# Nanobody recognition of a PNPOx N-terminal domain-containing protein

The target is the pyridoxamine 5'-phosphate oxidase N-terminal domain-containing protein from a Patescibacteria bacterium.

Target sequence: MNLSKQQQDTILRASSKALATYSDIHGLNVVPVSTINMVNHHVVLCNYFMNKTHENIVHDHHVALACWSDGCGIQMKGTAQYHESGDLFEHMREGVARIHPERTLRGIIVITVDHIFDISLPNGV

Starting nanobody (VHH), numbered sequentially along the chain: QVQLVESGGGVVQTGDSLMLSCTVSGHASYVQSVGWFRQTPRKQREFVAAINLTIDRIIYGNSVKGRFTVSRDNAKNMVYLRMNSLKPEDTAVYFCAVVLLFLRITPNEEHYLYWGQGTQVTVSS

Here is the predicted structure of the unmutated complex.
Amino acid sequence: MNLSKQQQDTILRASSKALATYSDIHGLNVVPVSTINMVNHHVVLCNYFMNKTHENIVHDHHVALACWSDGCGIQMKGTAQYHESGDLFEHMREGVARIHPERTLRGIIVITVDHIFDISLPNGV
Amino acid sequence: QVQLVESGGGVVQTGDSLMLSCTVSGHASYVQSVGWFRQTPRKQREFVAAINLTIDRIIYGNSVKGRFTVSRDNAKNMVYLRMNSLKPEDTAVYFCAVVLLFLRITPNEEHYLYWGQGTQVTVSS
């Protein structure tokens, strides 16, 4: 789906991000996410240290991603593809080498977003 | 890969204005930020300004703040540097450069993966 500029801004500026995955092998798994990008309305995450999350995605592509800061937040649900090669992966690897030279990019997670929910705190005051 | 072409350089007088353009092509959807840098023969490369293309956040170098502005045209994949109140010390080769695939707006030239060939700006007394 196409994300609005405001939705993209919330995702990209969020200080906190968490990815939820599931499979019959590992069950539910939730991990923090540090690197997030947008490419053609797809959310792109870096796998530096993930194991169960990677395995869950290979078995079951359904994911949820929450992004939030300072009482503002967004939840996304969709399907993920995992890549260890290809043009996008190679460009991400080059970027990681420049910005996080201490990390190795093991793969990337490309999320097609199907549903978006506003999870911001209510402004009742 | 990503290709960058600067244009709009030339010879102007002290106090004049000039607008530089940066056209981004080849995987433009991977570009997160565009930065402007300048180089004189006797000095290290200096950060001028940068814009994050997703959220329109802009930062300026201290020597140009208040005189230079950055803008963009999303439809044309172009970023502009408007330079007002030009001084002889603004004489330099101006480069545009890009950060791919990371939500960083940064003055650190080491984070910029692809660079244009530069355009000369000469400000006469």
């Amino acid at each position: 789906m196409n994300l609005s500029k405001q939705q993209q801004d919330t995702i990209l500026r969020a200080s906190s991000k968490a990815l939820a995955t599931y499979s019959d092998i590992h069950g539910l798994n939730v991990v923090p996410v540090s690197t997030i990008n947008m490419v053609n309305h797809h959310v792109v995450l870096c796998n530096y240290f993930m194991n169960k999350t990677h395995e869950n995605i290979v078995h079951d592509h359904h994911v949820a991603l929450a992004c939030w800061s300072d009482g503002c937040g967004i939840q996304m649900k969709g399907t993920a593809q995992y890549h260890e090669s290809g043009d996008l992966f190679e460009h991400m690897r080059e970027g990681v080498a420049r910005i996080h030279p201490e990390r190795t990019l093991r793969g990337i997670i490309v999320i097609t977003v199907d549903h978006i929910f506003d999870i911001s705190l209510p402004n009742g005051v | 890969q990503v290709q960058l072409v600067e244009s709009g350089g030339g010879v102007v007088q002290t106090g004049d204005s000039l607008m530089l353009s940066c056209t981004v092509s080849g995987h433009a959807s991977y570009v997160q930020s565009v930065g402007w840098f300048r180089q004189t023969p006797r000095k290290q490369r200096e950060f001028v300004a940068a814009i994050n293309l997703t959220i329109d956040r802009i930062i300026y170098g201290n020597s140009v703040k208040g005189r230079f502005t950055v803008s963009r045209d999303n439809a044309k994949n172009m970023v502009y540097l408007r330079m007002n109140s030009l001084k002889p010390e603004d004489t330099a080769v101006y480069f545009c450069a890009v950060v791919l695939l990371f939500l960083r707006i940064t003055p650190n030239e080491e984070h910029y993966l692809y660079w244009g060939q530069g355009t000369q700006v000469t400000v006469s007394s």

The structures and binding outcomes described here are all computed, not measured, and should not be taken as experimental results.

## CDR3 beside the target's His91–Arg98 segment

The substitution Leu113→Thr, in CDR3, gives a better predicted binder than the starting nanobody. Leu113 packs against the target's Glu94 and Arg98, both charged. Thr113 keeps only the Arg98 contact, while the binder's Phe102 gains packing on the target's Met92. A small polar side chain probably suits these charged neighbors better than a greasy one. Thr113 enters the parent sequence.

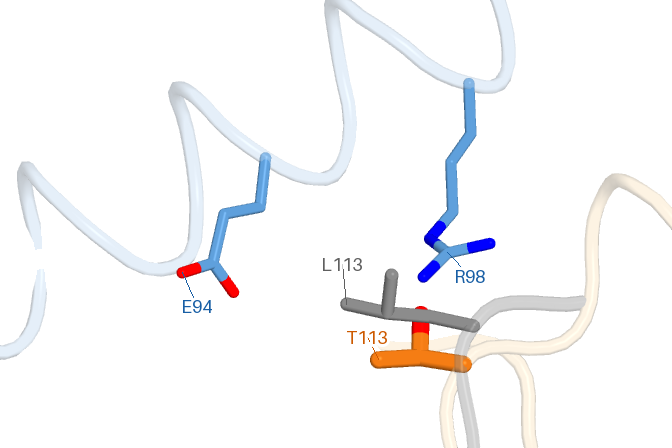
Leu113→Thr near target residues Glu94 and Arg98, with the old side chain in gray, the new one in orange and the target in blue. The close-ups each come from a single predicted structure, whose polar contacts are dashed; the discussion ignores those that don't recur across predictions.

Leu100→Ile, also in CDR3, is predicted to bind worse than the parent sequence. Leu100 only grazes the target's His91, whereas Ile100 packs against it. Elsewhere, the backbone hydrogen bond from the binder's Thr54 to the target's Lys5 disappears. The added packing does not explain the poorer prediction, and the lost bond may be only part of the reason. Leu100 stays.

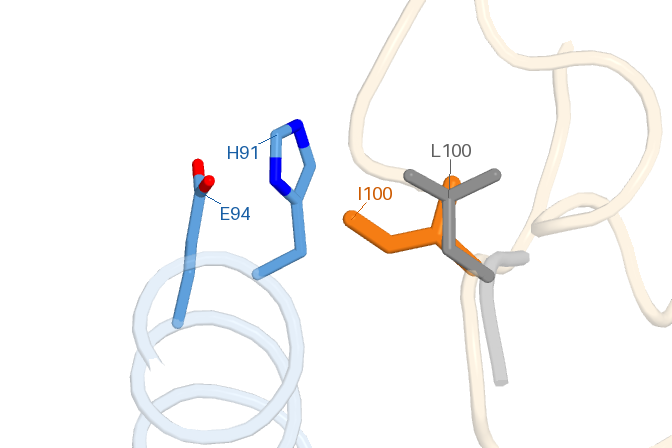
Leu100→Ile near target residues His91 and Glu94.

With Leu100→Asp at the same position, predicted affinity is much lower. The model no longer places Asp100 reliably, so its new contacts cannot be read. The likely problem is the exchange of a hydrophobic side chain for a charged one. The parent sequence keeps Leu100.

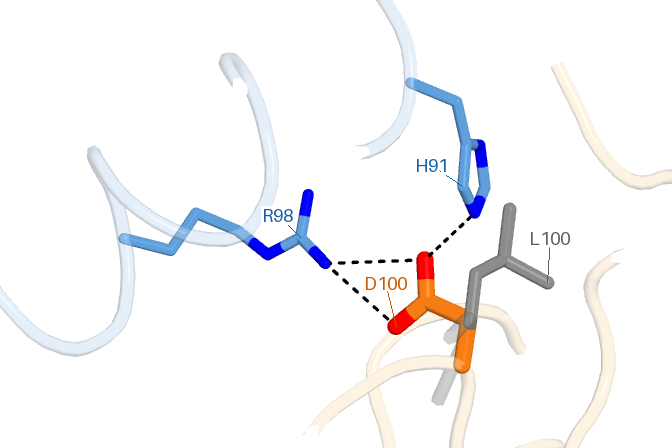
Leu100→Asp, shown with target residues His91 and Arg98.

## CDR2 and CDR1 at the edges of the site

Leu53→Asp, in CDR2, is predicted to bind about as well as the parent sequence. Leu53 has little contact with the target's Lys5; Asp53 makes a hydrogen bond to it, but through its backbone. Against that, the binder loses hydrogen bonds from Gln1 to His91 and from the Thr54 backbone to Lys5, and its Arg72 no longer sits near the like-charged Lys5. These gains and losses may roughly cancel. The substitution is not carried forward.

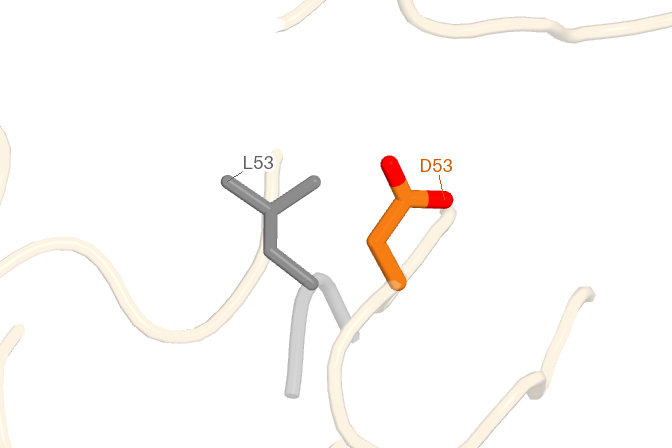
Leu53→Asp in CDR2, where no target residue lies close enough to be drawn.

The candidate Tyr30→Asn + Gln32→Met + Leu100→His changes CDR1 twice and CDR3 once, and it is a much poorer predicted binder. In the parent sequence, Tyr30 packs on the target's Val39, Leu88 and His91 and hydrogen-bonds to Asp87, while Gln32 lies near Asn37 and Met38. None of the new side chains is placed with confidence. Loss of the large Tyr30 ring may contribute, but this candidate cannot separate the three effects. All three are dropped.

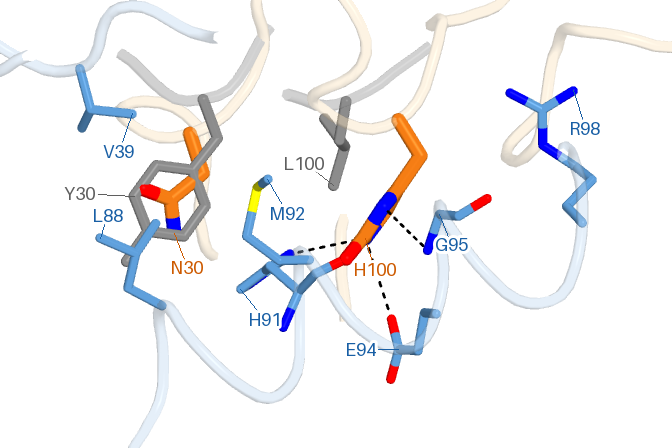
Tyr30→Asn and Leu100→His, with target residues including Val39, Leu88, His91 and Glu94.

Tyr30→Asn alone is expected to reduce affinity greatly. Here the loss belongs to position 30 by itself. The parent's tyrosine offers an aromatic surface to Val39, Leu88 and His91, as well as a hydrogen bond to Asp87. Asparagine is polar and much smaller, so it probably cannot replace that packing, though its own position is not reliably modelled. Tyr30 remains.

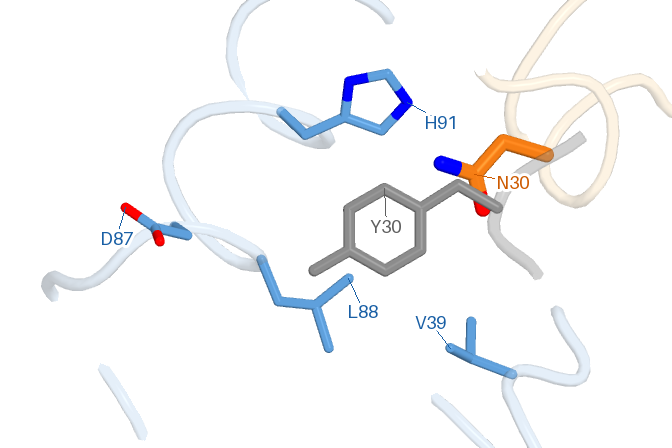
Tyr30→Asn near target residues Val39, Asp87, Leu88 and His91.

## CDR2 and CDR3 across the site

Ile55→Val + Leu100→Pro + Phe102→Tyr, one substitution in CDR2 and two in CDR3, is predicted to bind better than the parent sequence. The whole binding pose shifts. Position 55 exchanges its contact with the target's Arg13 for one with Gln8 and keeps Asp9. Pro100 packs on His91 and Gly95, with backbone hydrogen bonds to Asn37 and His91. Phe102 had packed among Thr35, Cys46, Met92, Gly95, Val96 and Ile99; Tyr102 instead meets Leu12, keeping its backbone hydrogen bond to Asn37. Because the substitutions arrive together, the gain cannot be assigned to any one of them. All three join the parent sequence.

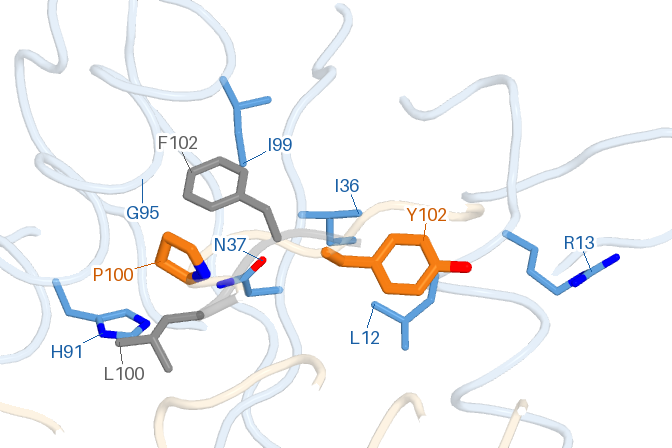
Leu100→Pro and Phe102→Tyr, with target residues including Leu12, Asn37, His91 and Ile99.

Asp56→Trp + Arg57→Thr + His111→Trp spans CDR2 and CDR3, and its predicted affinity is much lower. Asp56 forms a salt bridge with the target's Lys5, Arg57 sits near the like-charged Arg13, and His111 packs on Ile99. The replacements have no dependable placement. Giving up the negative charge opposite Lys5 is a plausible cost, but the contributions remain entangled. The parent sequence is unchanged.

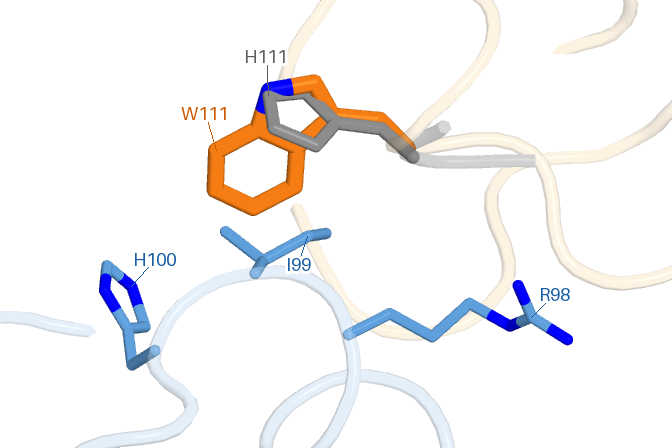
His111→Trp, laid onto the parent's pose, near target residues Arg98, Ile99 and His100.

## The CDR1 tyrosine and the CDR3 histidine

Tyr30→Ser is predicted to bind much worse than the parent sequence. After the shift in pose, Tyr30 packs on the target's Val39, Asp87, Leu88 and His91, and its backbone hydrogen-bonds to His91. Serine is too small to recreate that aromatic packing, which probably accounts for much of the loss, although the model gives no trustworthy position for it. Tyrosine is retained.

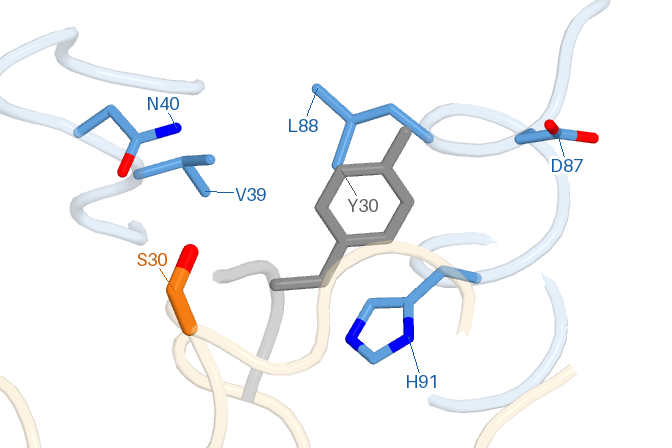
Tyr30→Ser, laid onto the parent's pose, near target residues Val39, Asp87, Leu88 and His91.

His111→Tyr, near the end of CDR3, is a far poorer predicted binder. His111 packs on the target's Ile99. Tyrosine is also aromatic but bulkier, so limited space is a reasonable inference; the uncertain pose cannot confirm it. His111 stays in the parent sequence.

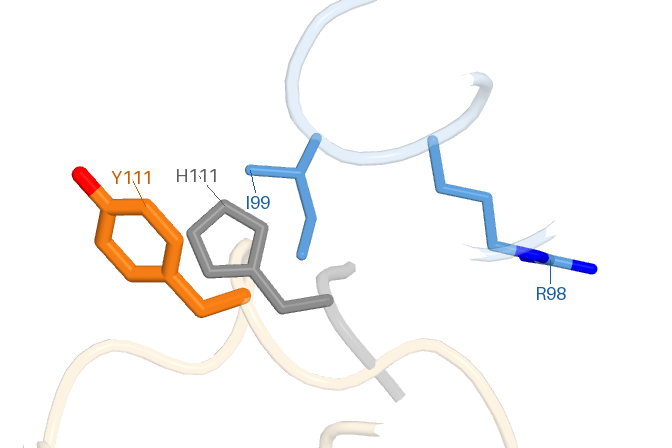
His111→Tyr near target residues Arg98 and Ile99.

His27→Asn + Tyr30→His + Val55→Tyr, in CDR1 and CDR2, is expected to reduce affinity greatly. His27 packs on and hydrogen-bonds to the target's Asp87, Tyr30 holds its aromatic contacts, and Val55 packs on Gln8 and Asp9. The modelled replacements are too uncertain to interpret. Histidine at position 30 offers a smaller ring than tyrosine, which may hurt, but the other changes could matter as much. None is adopted.

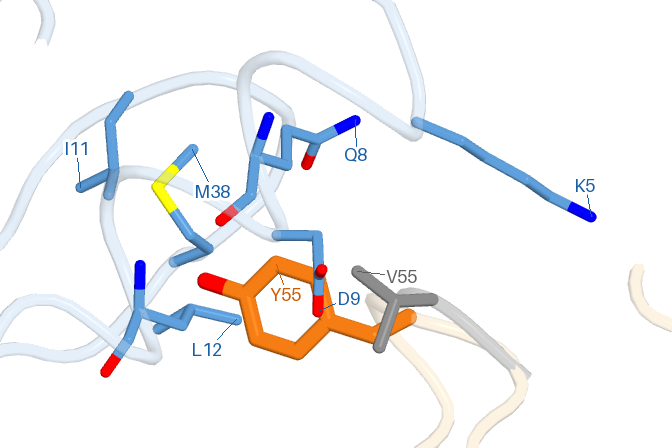
Val55→Tyr, laid onto the parent's pose, with target residues including Lys5, Gln8, Asp9 and Leu12.

## The CDR3 center

Pro100→Leu restores the starting residue at this position, and it is predicted to bind better than the parent sequence. Leu100 keeps the packing on the target's His91 and the backbone hydrogen bond to Asn37, but not the backbone bond to His91 or the packing on Gly95. The binder's His27 now packs on His91, while Tyr30 loses its backbone hydrogen bond there. These mixed changes do not clearly explain the gain. Leu100 goes into the parent sequence, alongside Val55, Tyr102 and Thr113.

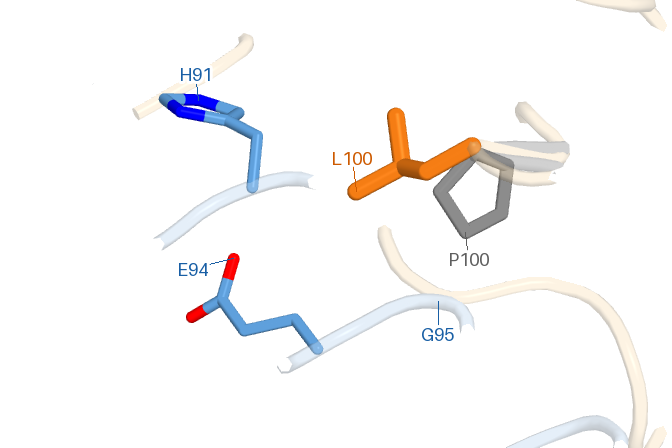
Pro100→Leu near target residues His91, Glu94 and Gly95.

Leu101→Ile is a better predicted binder than the parent sequence. Since the pose shift, residue 101 packs among the target's Thr35, Met92, Gly95, Val96 and Ile99, and isoleucine preserves all of those contacts. The binder's Tyr114 gains packing on His91, while His27 loses its hydrogen bond to Asp87. Leucine and isoleucine match in size and hydrophobic character, so a better fit of shape is likely. Ile101 is carried forward.

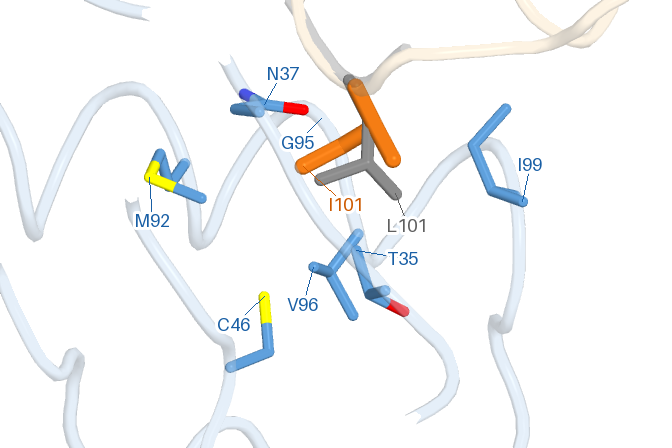
Leu101→Ile among target residues Thr35, Met92, Gly95, Val96 and Ile99.

Val55→Ile + Ile101→Val + Thr113→Gly has a much lower predicted affinity. Ile55 keeps the contacts with the target's Gln8 and Asp9. Val101, however, no longer packs on Thr35 or Val96, and Gly113 has little contact with the target. The smaller side chain at 101 probably fills its pocket less well, but its share of the loss is not isolated. The parent sequence stands.

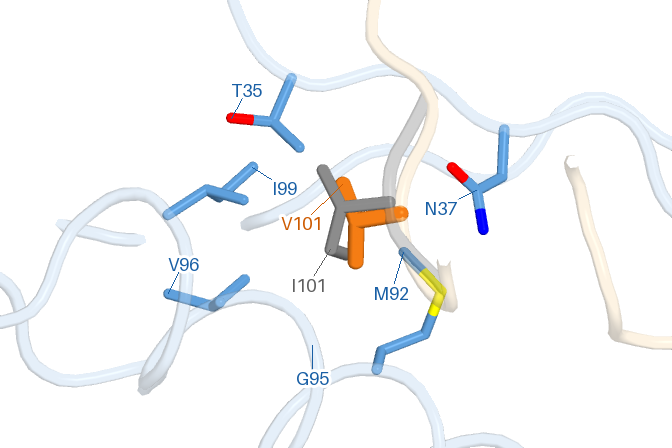
Ile101→Val near target residues Thr35, Met92, Gly95, Val96 and Ile99.

## CDR2 and the neighboring loops

Thr54→Ile, in CDR2, leaves predicted affinity essentially unchanged. Both side chains pack on the target's Gln8, Leu12 and Met38, so this spot appears to accept either a polar or a hydrophobic residue of modest size. Thr54 is kept.

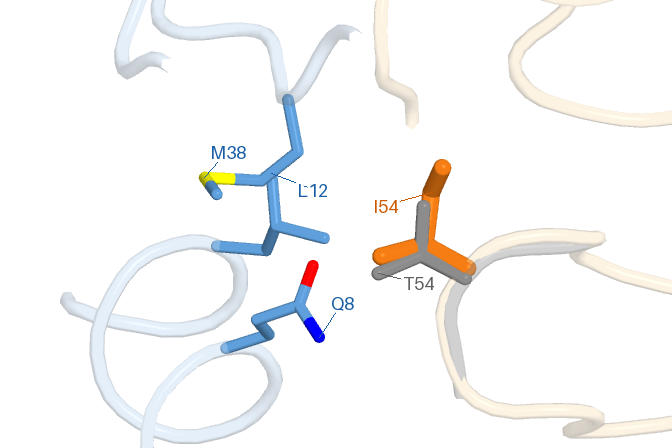
Thr54→Ile near target residues Gln8, Leu12 and Met38.

Thr54→Asp + Tyr102→Ala + Tyr112→Asp, in CDR2 and CDR3, is predicted to bind much worse. Thr54 has the packing just described, Tyr102 packs on Leu12 and hydrogen-bonds through its backbone to Asn37, and Tyr112 hardly meets Arg98. The new side chains cannot be placed confidently. Alanine removes the ring facing Leu12, a likely but unisolated cost. All three substitutions are discarded.

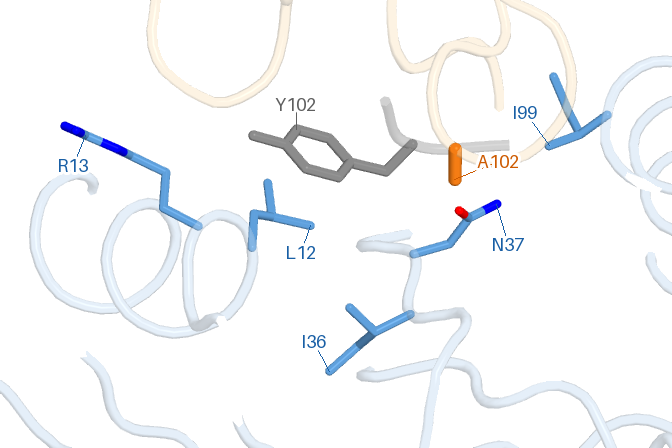
Tyr102→Ala, laid onto the parent's pose, with target residues including Leu12, Asn37 and Ile99.

Ser29→Gly + Ile101→Phe + Arg104→Gly, in CDR1 and CDR3, is a much poorer predicted binder. Ser29 loses its hydrogen bond to the target's Asn40. Phe101 keeps the pocket contacts and adds Asn37 and Cys46, yet packing by His27 and Tyr114 on His91 is lost. Gly104 removes a positive charge close to Arg13. Phenylalanine may be too bulky for the pocket, but the combination leaves this open. The parent sequence is retained.

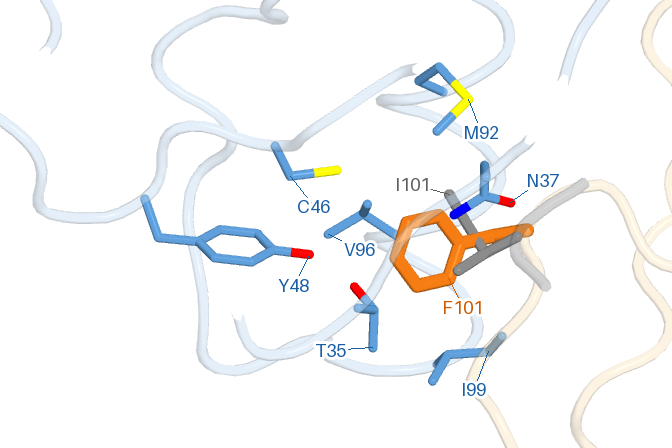
Ile101→Phe among target residues including Thr35, Cys46, Met92, Val96 and Ile99.

Ser29→Leu + Asp56→Glu + Ile101→Glu, touching all three CDRs, is expected to reduce affinity greatly. At stake are the Ser29 hydrogen bond to Asn40, the Asp56 salt bridge with Lys5 and the Ile101 packing. No replacement has a reliable pose. Putting a charge into the largely hydrophobic pocket around residue 101 is a likely fault, though not a proven one. Nothing is carried forward.

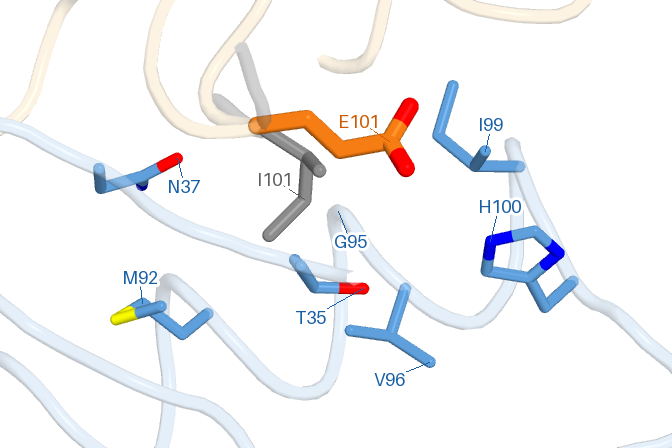
Ile101→Glu, laid onto the parent's pose, with target residues including Thr35, Met92, Val96 and Ile99.

## The resulting interface

The best design is therefore the parent sequence carrying Ile55→Val, Leu101→Ile, Phe102→Tyr and Leu113→Thr relative to the start, with Leu100 restored. It is predicted to bind far better than the starting nanobody.

Best design: QVQLVESGGGVVQTGDSLMLSCTVSGHASYVQSVGWFRQTPRKQREFVAAINLTVDRIIYGNSVKGRFTVSRDNAKNMVYLRMNSLKPEDTAVYFCAVVLIYLRITPNEEHYTYWGQGTQVTVSS

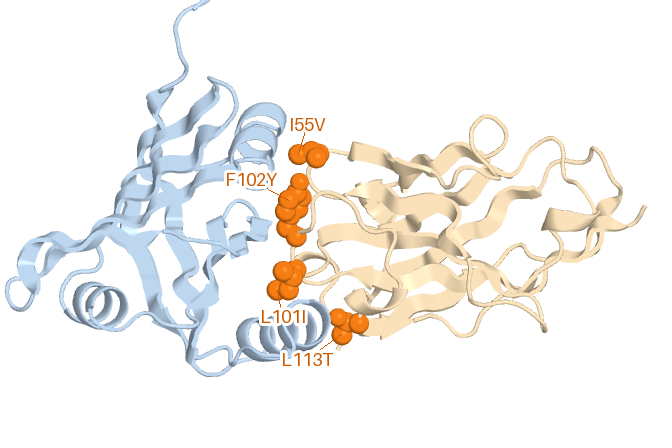
The whole complex, with the target in pale blue, the binder in pale orange and the side chains that differ from the start as orange spheres.

## What this target wants from a binder

The predictions most clearly favor a tyrosine at position 30, packed on the target's Val39, Asp87, Leu88 and His91; small polar replacements are strongly disfavored even alone. Position 101 favors isoleucine over leucine in the pocket formed by Thr35, Met92, Gly95, Val96 and Ile99. Smaller, bulkier or charged residues there appear only in poor combinations, so caution about them is sensible but provisional.

Position 100 favors leucine in the contexts tested: isoleucine and aspartate are each worse in the earlier pose, and proline is worse in the later one. Position 111 favors histidine against Ile99, and tyrosine is strongly disfavored. Threonine at 113 is preferred to leucine beside Arg98, while position 54 tolerates threonine or isoleucine.

Other lessons are less certain. Asp56 opposite Lys5, Ser29 beside Asn40 and Tyr102 against Leu12 all look worth keeping, but their replacements were tested only in combinations. The same doubt covers valine at 55, which arrived with other substitutions. Overall, the predictions favor an aromatic CDR1 anchor, a well-fitted aliphatic CDR3 center and a negative charge near Lys5, and they advise against placing charge at the hydrophobic center.